The target was an OmpR/PhoB-type domain-containing protein from Eubacteriales.

Target sequence: MQDGEEQILKSILSFLSDTFEITLVEPEQSVKVDFPGLTIFPFERKVMVEGEEVSFTLHEFDLLLFLSSHPQQVFTKKQLYEAVWEDLPIHVDAKVECIISSIRKKLREYAAKEYIKTIWGVGYKFDPS

Starting nanobody (VHH) sequence: QVQLVESGGGLVQAGGSLRLSCAASGSTSSIYNMGWYRQAPGKQRDFLAVISRGGSTRYADSVKGRFTISRDNAKNTAYLQMNSLKVEDTAVYYCAADDPEYGDPAYWGQGTQVTVSS

The predicted pose of the binder on its target:
Amino acid sequence: MQDGEEQILKSILSFLSDTFEITLVEPEQSVKVDFPGLTIFPFERKVMVEGEEVSFTLHEFDLLLFLSSHPQQVFTKKQLYEAVWEDLPIHVDAKVECIISSIRKKLREYAAKEYIKTIWGVGYKFDPS
Amino acid sequence: QVQLVESGGGLVQAGGSLRLSCAASGSTSSIYNMGWYRQAPGKQRDFLAVISRGGSTRYADSVKGRFTISRDNAKNTAYLQMNSLKVEDTAVYYCAADDPEYGDPAYWGQGTQVTVSS
């Protein structure tokens, strides 16, 4: 009989809710990062651009997810490389520039909005506004 | 669709000054950022300074305090005042303007040579 386990769990959740103002999360709601014209599903590794699913490579997805998880924050090419690549930092600028260009082309296929902005002399930021 | 023309380069003694100009023509209403880069022989093009249409500026650490970027929006012209010049400042200096989509430095002039003699 599993009612005792459910009652214990309910008691713990009730205590935490009374103490810390927590909200139970529905299990069917997926985690997503949502912006005008762009939705990213981190666990599914899925990207929707103006309602169309767009295929991204490993590093393209990881870089887009990293940038979009920190809106308006400016990152250098070195910082982006270190956040996304796990290998030795060889050809850092070229690899980052190539992946940014590919992301921009794929987003541009469906969206008129510009999501990734260049900050002269520094690097890139995600600006969904 | 934007053309950039640099002027003001030349030969100058170390410790001296030069003022570079960059005139933009064509579809200039879309330009937000104008800036300066330089390229010494055998080196990559290095960022120096940028100025927005509203006058906000940013400088590379190597030139802060010696170089000043300014802009005349009515003339679509950017300027680089270079003071306390060093032999290491010898390079081809390029003007750049952004594209309207990403803000990339996408339009480039043909460059003007600056040579600093000791």
């Amino acid at each position: 009989m599993q009612d005792g386990e459910e009652q214990i769990l309910k008691s713990i959740l009730s205590f935490l809710s009374d103490t810390f103002e927590i909200t139970l999360v529905e299990p069917e709601q997926s985690v997503k990062v949502d912006f005008p014209g762009l939705t990213i599903f981190p666990f599914e590794r899925k990207v929707m651009v103006e309602g169309e699913e767009v295929s991204f490579t490993l590093h393209e997805f990881d870089l887009l997810l990293f940038l979009s998880s920190h809106p308006q924050q400016v990152f250098t090419k070195k910082q982006l490389y270190e956040a996304v690549w796990e290998d030795l930092p060889i050809h850092v600028d070229a690899k980052v520039e190539c992946i940014i260009s590919s992301i921009r082309k794929k987003l541009r296929e469906y969206a008129a909005k510009e999501y990734i902005k260049t900050i002269w002399g520094v690097g890139y930021k995600f600006d969904p506004s | 669709q934007v053309q950039l023309v640099e002027s003001g380069g030349g030969l100058v003694q170390a410790g001296g000054s030069l003022r570079l100009s960059c005139a933009a023509s064509g579809s200039t209403s879309s330009i937000y950022n104008m800036g300066w880069y330089r390229q010494a022989p055998g080196k990559q093009r290095d960022f120096l300074a940028v100025i927005s249409r509203g006058g906000s500026t940013r400088y590379a650490d190597s030139v802060k305090g010696r170089f000043t970027i300014s802009r005349d929006n009515a003339k679509n012209t950017a300027y680089l005042q270079m003071n306390s010049l060093k032999v290491e400042d010898t390079a081809v200096y390029y003007c750049a303007a952004d594209d309207p989509e990403y803000g990339d430095p996408a339009y480039w002039g043909q460059g003007t040579q600056v040579t600093v003699s000791s």

All structures and binding outcomes described here were predicted by computation, and none was measured.

## Design 1: D104P

Binder D104, in CDR3, formed a salt bridge with target R104 and a hydrogen bond with target T118. Compared with the starting sequence, the binder carrying D104P showed a loss of predicted affinity.

No reliable binding pose emerged. Proline has no charge and restricts the backbone, so it probably could not replace the aspartate's polar contacts. The starting sequence remained the parent.

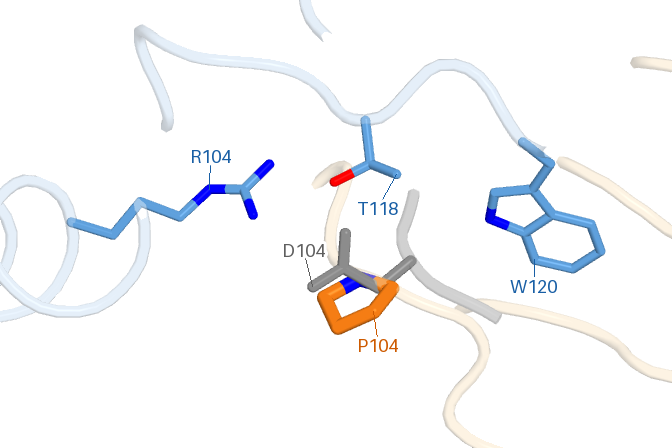
Binder D104P near target R104, T118 and W120, with the old side chain in gray, the new one in orange and target residues in blue. Here and below, any dashes link polar atoms that lie close in one sampled model; a bond that most other predictions lack is treated as absent in the text.

## Design 2: P105A

P105A replaced a CDR3 proline that rested against target W120. Relative to the parent sequence, computed affinity was lowered.

The variant could not be placed on the target with confidence. Alanine offers the tryptophan less surface and leaves the loop more flexible, and either effect may have mattered. P105 was kept.

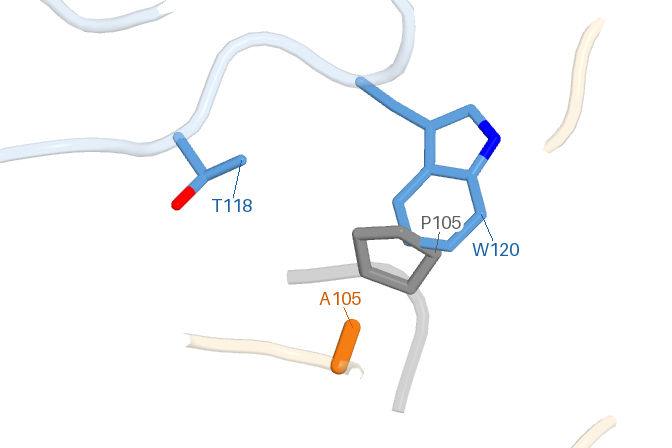
Binder P105A with target T118 and W120.

## Design 3: R58Y

In CDR2, binder R58 hydrogen-bonded to the backbone of target W120 and lay against target V122. The prediction was that R58Y weakened binding.

The bound arrangement was uncertain. A rigid aromatic ring probably could not present a hydrogen-bond donor where the long, flexible arginine did. The substitution was dropped.

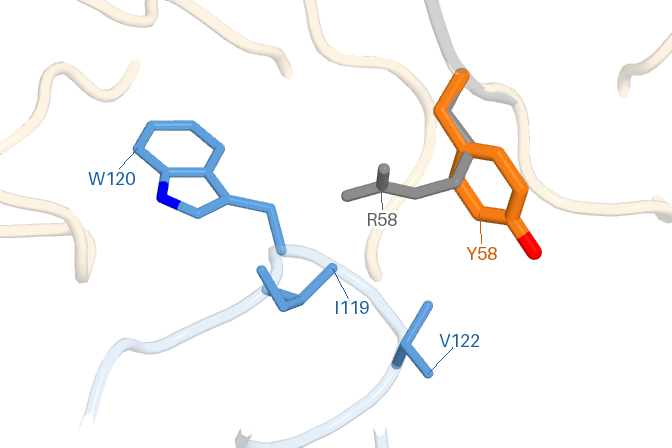
Binder R58Y, overlaid on the parent's pose, with target I119, W120 and V122.

## Design 4: M34L and P100I

Binder M34 in CDR1 only grazed target W120, and P100 in CDR3 had no consistent target contact. Grafting M34L and P100I onto the parent sequence improved its modelled grip on the target.

L34 stayed marginal, and I100 just brushed target R108. Binder Y102 gained hydrogen bonds involving backbone atoms with target R104 and T118, and its packing moved from target R104 and E114 to K117. Binder R58 lost contact with target V122. Removing the proline may have let CDR3 settle differently, although neither substitution was tested alone. Both were carried forward.

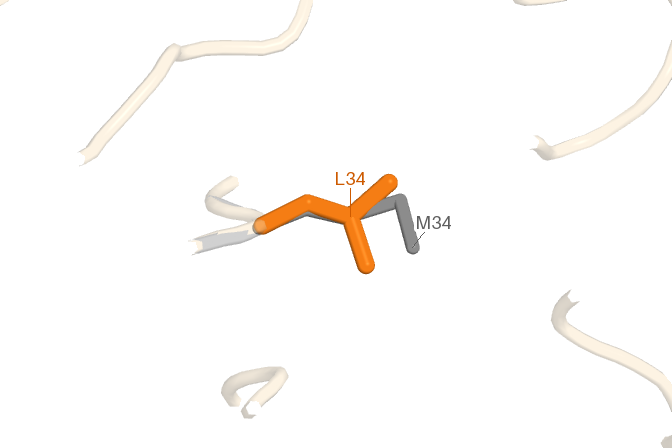
Binder M34L, with the earlier binder overlaid on the new pose and no target residue near enough to draw.

## Design 5: V50L

Binder V50, in CDR2, sat against target W120. With V50L applied, predicted binding was greatly reduced.

No dependable pose was found. Leucine is also hydrophobic but reaches farther, which suggested that the space beside the tryptophan had little room to spare. The parent sequence kept V50.

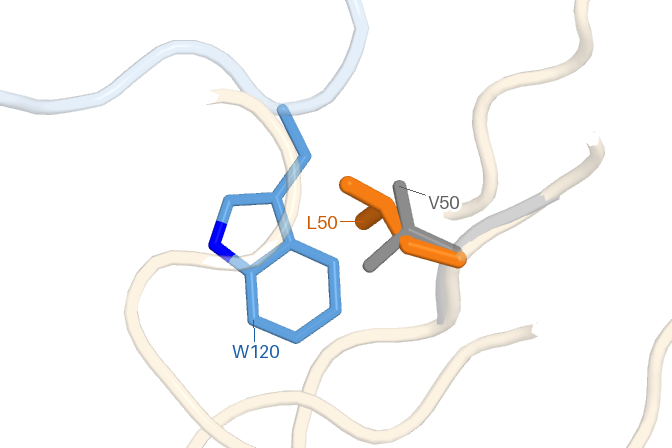
Binder V50L, superimposed on the parent's pose, with target W120.

## Design 6: Y102R and D104R

In CDR3, binder Y102 made backbone hydrogen bonds with target R104 and T118 and leaned on target K117. Binder D104 formed a salt bridge with target R104 and hydrogen bonds with target T118 and Y124. The modelled interaction of the Y102R and D104R variant was far weaker than that of the parent sequence.

Its contacts could not be assigned reliably. Reversing the charge at binder position 104 would put one arginine opposite another, a likely source of repulsion, but the effect of Y102R could not be separated out. Neither substitution was kept.

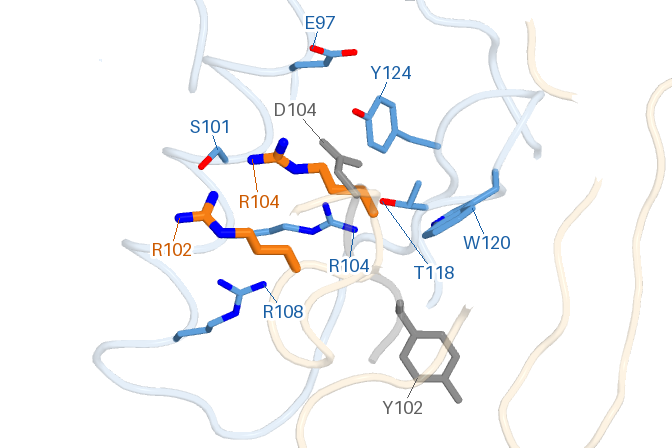
Binder Y102R and D104R, overlaid on the parent's pose, with target residues including E97, R104, R108, T118 and Y124.

## Design 7: D98N

Binder D98, in CDR3, packed against target W120. Compared with the parent sequence, the binder carrying D98N showed a gain in predicted affinity.

N98 touched the same residue, so the contacts did not explain the gain. Asparagine has nearly the shape of aspartate, and a neutral amide may have been less costly than a charge to bury beside an aromatic ring. D98N joined the parent sequence.

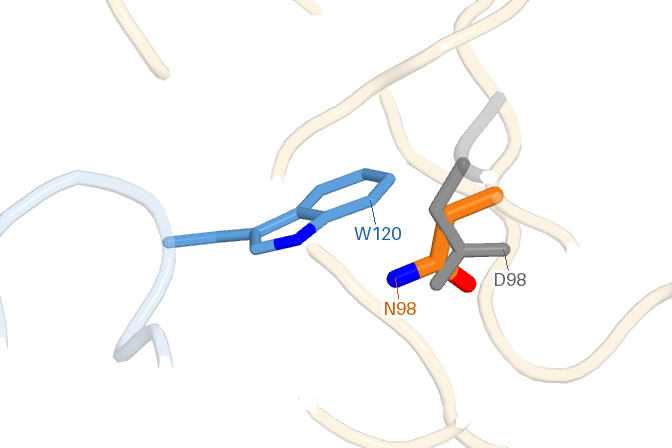
Binder D98N beside target W120.

## Design 8: G103N

G103N added a side chain to a CDR3 glycine whose contact had been a backbone hydrogen bond to target W120. Relative to the parent sequence, computed affinity was raised substantially.

N103 kept that bond, packed against target R104 and hydrogen-bonded to target R108 and E114. An amide can both accept and donate hydrogen bonds, which probably suited this patch of mixed charge. Binder D104 also gained packing on target T118, while coming close to the like charge of target E97. G103N was carried forward.

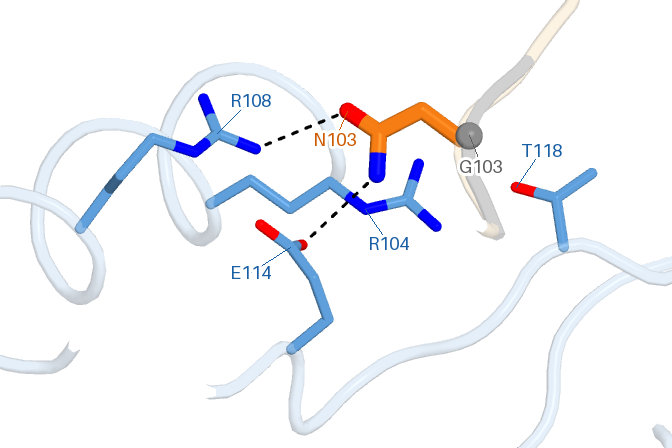
Binder G103N with target R104, R108, E114 and T118.

## Design 9: V50I and Y102R

Binder V50 contacted target W120, while Y102 lay against target E114 and K117 and made backbone hydrogen bonds with target R104 and T118. Together, V50I and Y102R were expected to weaken binding severely.

The complex had no well-defined pose. Isoleucine may have crowded the tryptophan, and arginine may have been unfavorable beside the positive K117, but the design did not distinguish these causes. The parent sequence was unchanged.

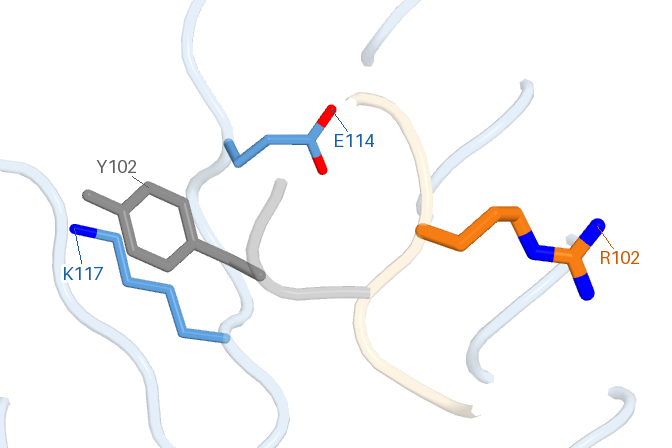
Binder Y102R, placed on the parent's pose, with target E114 and K117.

## Design 10: R58S

Binder R58 now lay along target I119 and W120 and still hydrogen-bonded to the W120 backbone. Introducing R58S into the parent sequence greatly loosened its predicted grip.

The variant's placement was unreliable. Serine can form hydrogen bonds, but it was probably too short to reach the target backbone or supply the same packing. R58 stayed.

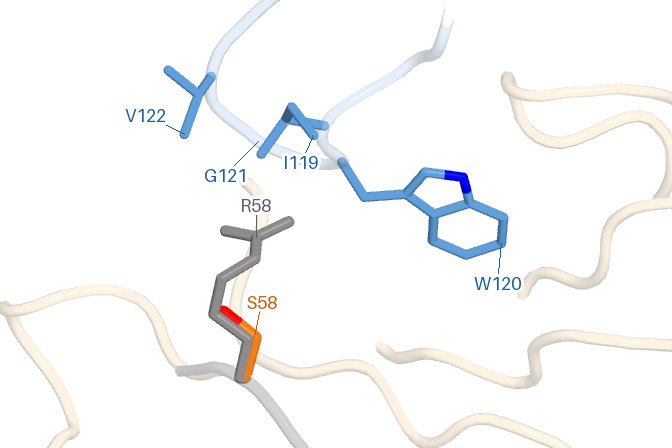
Binder R58S, overlaid on the parent's pose, with target I119, W120, G121 and V122.

## Design 11: L34F

Binder L34, in CDR1, made only glancing contact with target W120. With L34F applied, predicted binding was maintained at about the same level.

F34 was equally peripheral. This position usually points into the nanobody core, which may explain why a larger hydrophobic side chain mattered little to the interface. The parent sequence retained L34.

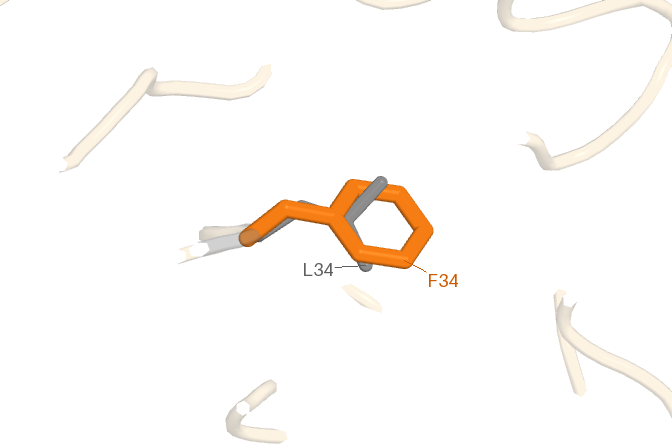
Binder L34F, with no target residue close enough to show.

## Design 12: R58T and N98A

Binder R58 in CDR2 engaged target I119 and W120, and N98 in CDR3 also touched W120. The computed interaction of the R58T and N98A variant lost much strength against the parent sequence.

No trustworthy pose resulted. Both substitutions shortened side chains around the tryptophan and probably removed support from it, although their separate shares were unknown. Both were discarded.

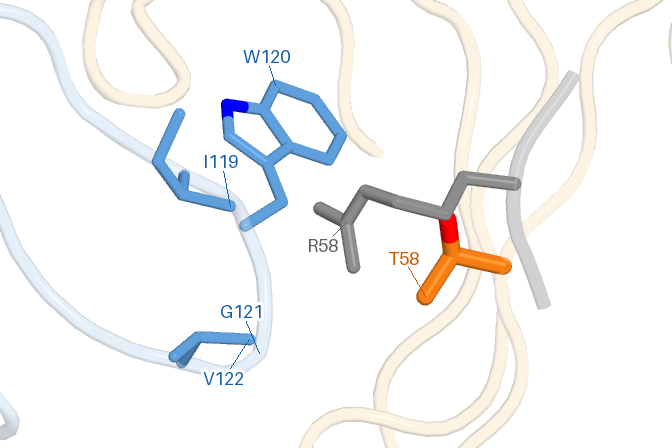
Binder R58T with target I119, W120, G121 and V122.

## Design 13: Y102F

Binder Y102 packed against target E114 and K117, alongside its backbone hydrogen bonds with target R104 and T118. Compared with the parent sequence, the binder carrying Y102F showed a loss of modelled affinity.

F102 preserved the backbone bonds and the K117 contact but no longer packed against E114. The tyrosine hydroxyl therefore seemed useful, perhaps by giving the ring a polar tip that reached this charged surface. Y102 was retained.

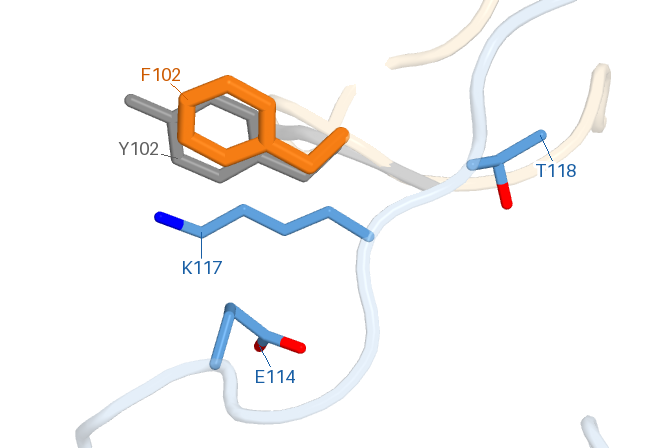
Binder Y102F with target E114, K117 and T118.

## Design 14: N98G

N98G removed a CDR3 side chain that rested on target W120. Relative to the parent sequence, predicted affinity fell sharply.

The binding geometry was left unresolved. Glycine may have opened a gap beside the tryptophan and loosened the loop. Taken with D98N, this suggested that the position favored a neutral side chain with enough bulk to pack. N98 was kept.

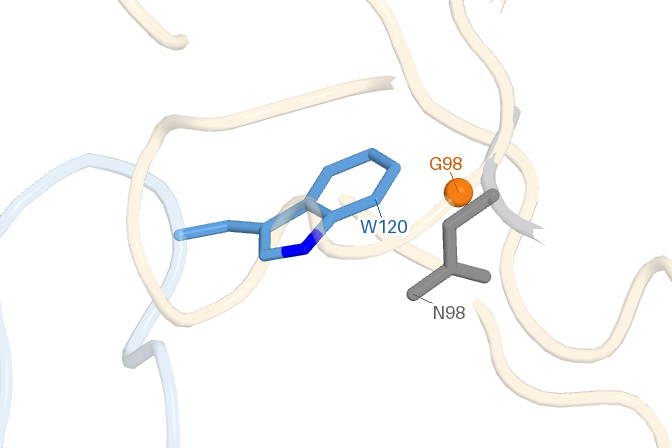
Binder N98G, superimposed on the parent's pose, with target W120.

## Design 15: R58I and I100F

Binder R58 contacted target I119 and W120, whereas I100 in CDR3 only skimmed target R108 and E114. The prediction was that R58I with I100F weakened binding greatly.

No convincing pose was obtained. An isoleucine side chain cannot make arginine's hydrogen bond to the target backbone, and the loss agreed with the other replacements of R58. The bulkier F100 may also have contributed. Neither substitution was adopted.

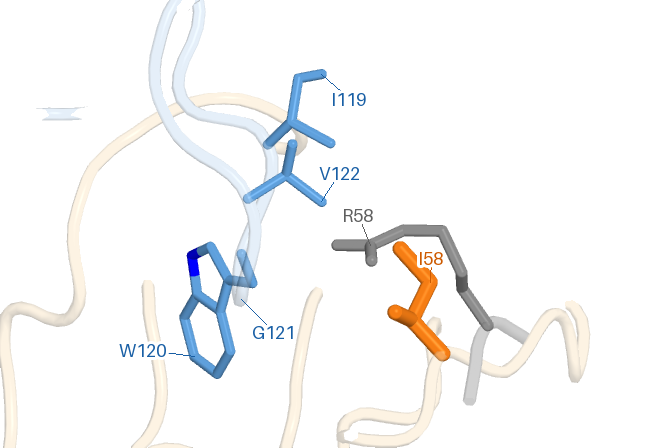
Binder R58I near target I119, W120, G121 and V122.

## Design 16: V50I and A96V

Binder V50 in CDR2 and A96 in CDR3 both bordered target W120. Grafting V50I and A96V onto the parent sequence loosened its computed grip by a large margin.

Both new residues still touched W120, but packing was lost between binder Y37 and target W120, binder R58 and target I119, and binder N103 and target R104. The combined bulk probably overfilled the pocket around the tryptophan and displaced other contacts. The smaller residues were kept.

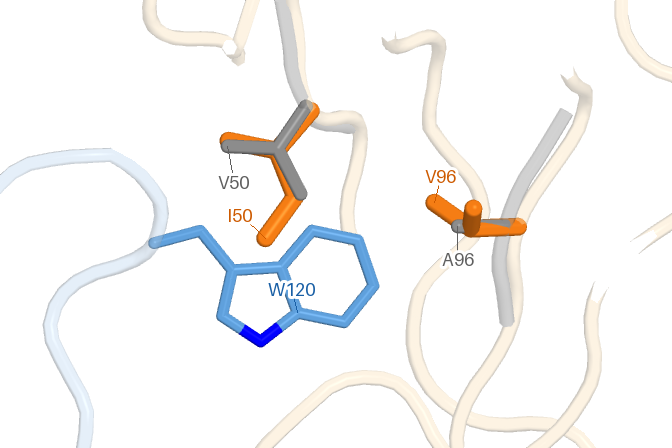
Binder V50I and A96V around target W120.

## Design 17: N33D and I100V

Binder N33, in CDR1, lay against target W120, and I100 lightly touched target R108 and E114. With N33D and I100V applied, modelled binding was reduced.

Both positions kept their contacts. Binder N103, however, exchanged its hydrogen bonds to target R108 and E114 for bonding to target R104, and binder D104 was no longer close to target E97. A new charge beside the tryptophan or a shift in CDR3 could have been responsible, but neither substitution was isolated. The parent sequence stood.

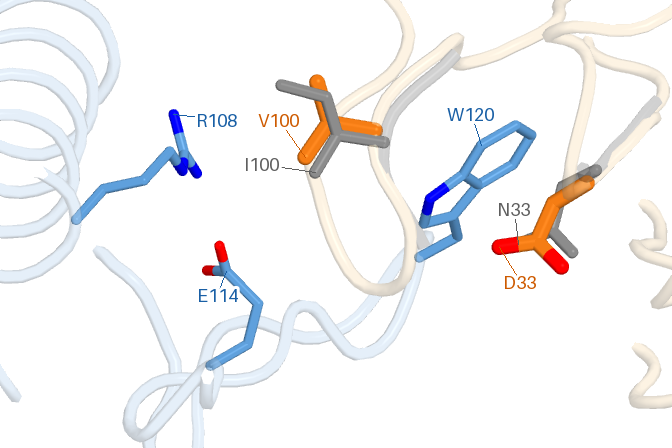
Binder N33D and I100V with target R108, E114 and W120.

## Design 18: P105V

Binder P105, in CDR3, still packed against target W120. The predicted interaction of the P105V variant was much weaker than that of the parent sequence.

V105 reached W120, but binder N103 lost its hydrogen bond to target E114, and binder D104 lost its packing on target T118. Since alanine had also fared worse here, the proline ring probably helped hold the preceding residues in place. P105V was not kept.

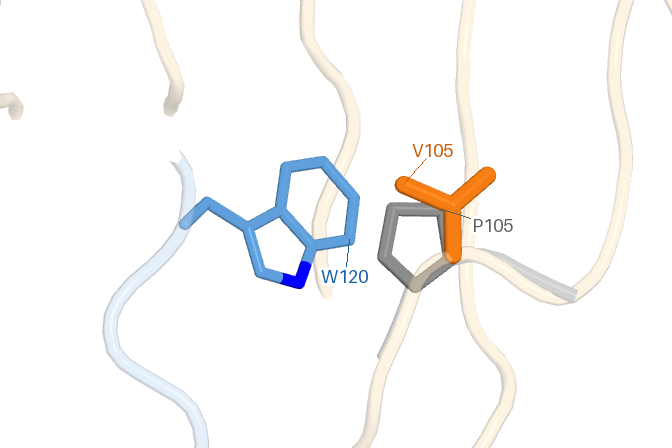
Binder P105V beside target W120.

## Final design and interface preferences

The best design combined M34L, D98N, P100I and G103N. It was predicted to bind far better than the starting nanobody, with a confidently modelled interface.

Final sequence: QVQLVESGGGLVQAGGSLRLSCAASGSTSSIYNLGWYRQAPGKQRDFLAVISRGGSTRYADSVKGRFTISRDNAKNTAYLQMNSLKVEDTAVYYCAANDIEYNDPAYWGQGTQVTVSS

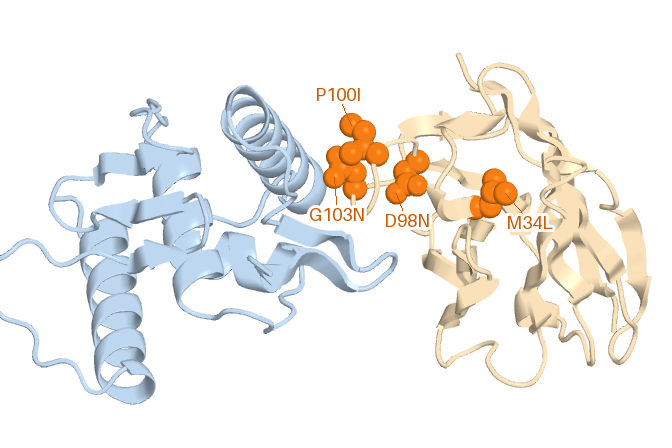
The whole final complex, with the target in pale blue, the binder in pale orange and side chains that differ from the start as orange spheres.

The predictions favored a close-fitting pocket around target W120, built from binder N33, framework Y37 and F47, V50, R58, A96, N98 and P105. Positions 50 and 96 did best with their small hydrophobic side chains, 98 with a neutral amide and 105 with proline. Position 58 favored arginine, probably for its reach to the target backbone.

Beside this pocket, the predictions favored a polar stretch of CDR3. Tyrosine at binder position 102 lay against target E114 and K117, asparagine at 103 linked target R108 and E114, and aspartate at 104 paired with target R104 while bonding to target T118 and Y124. Binder positions 34 and 100 were peripheral, and 34 accepted either leucine or phenylalanine.

The predictions argued against enlarging the hydrophobic residues in the pocket, removing the side chain at binder position 98, and replacing binder R58, Y102, D104 or P105. Designs that added a negative charge at binder position 33 or a positive charge at 102 or 104 were also disfavored, although those changes were tested only in combinations.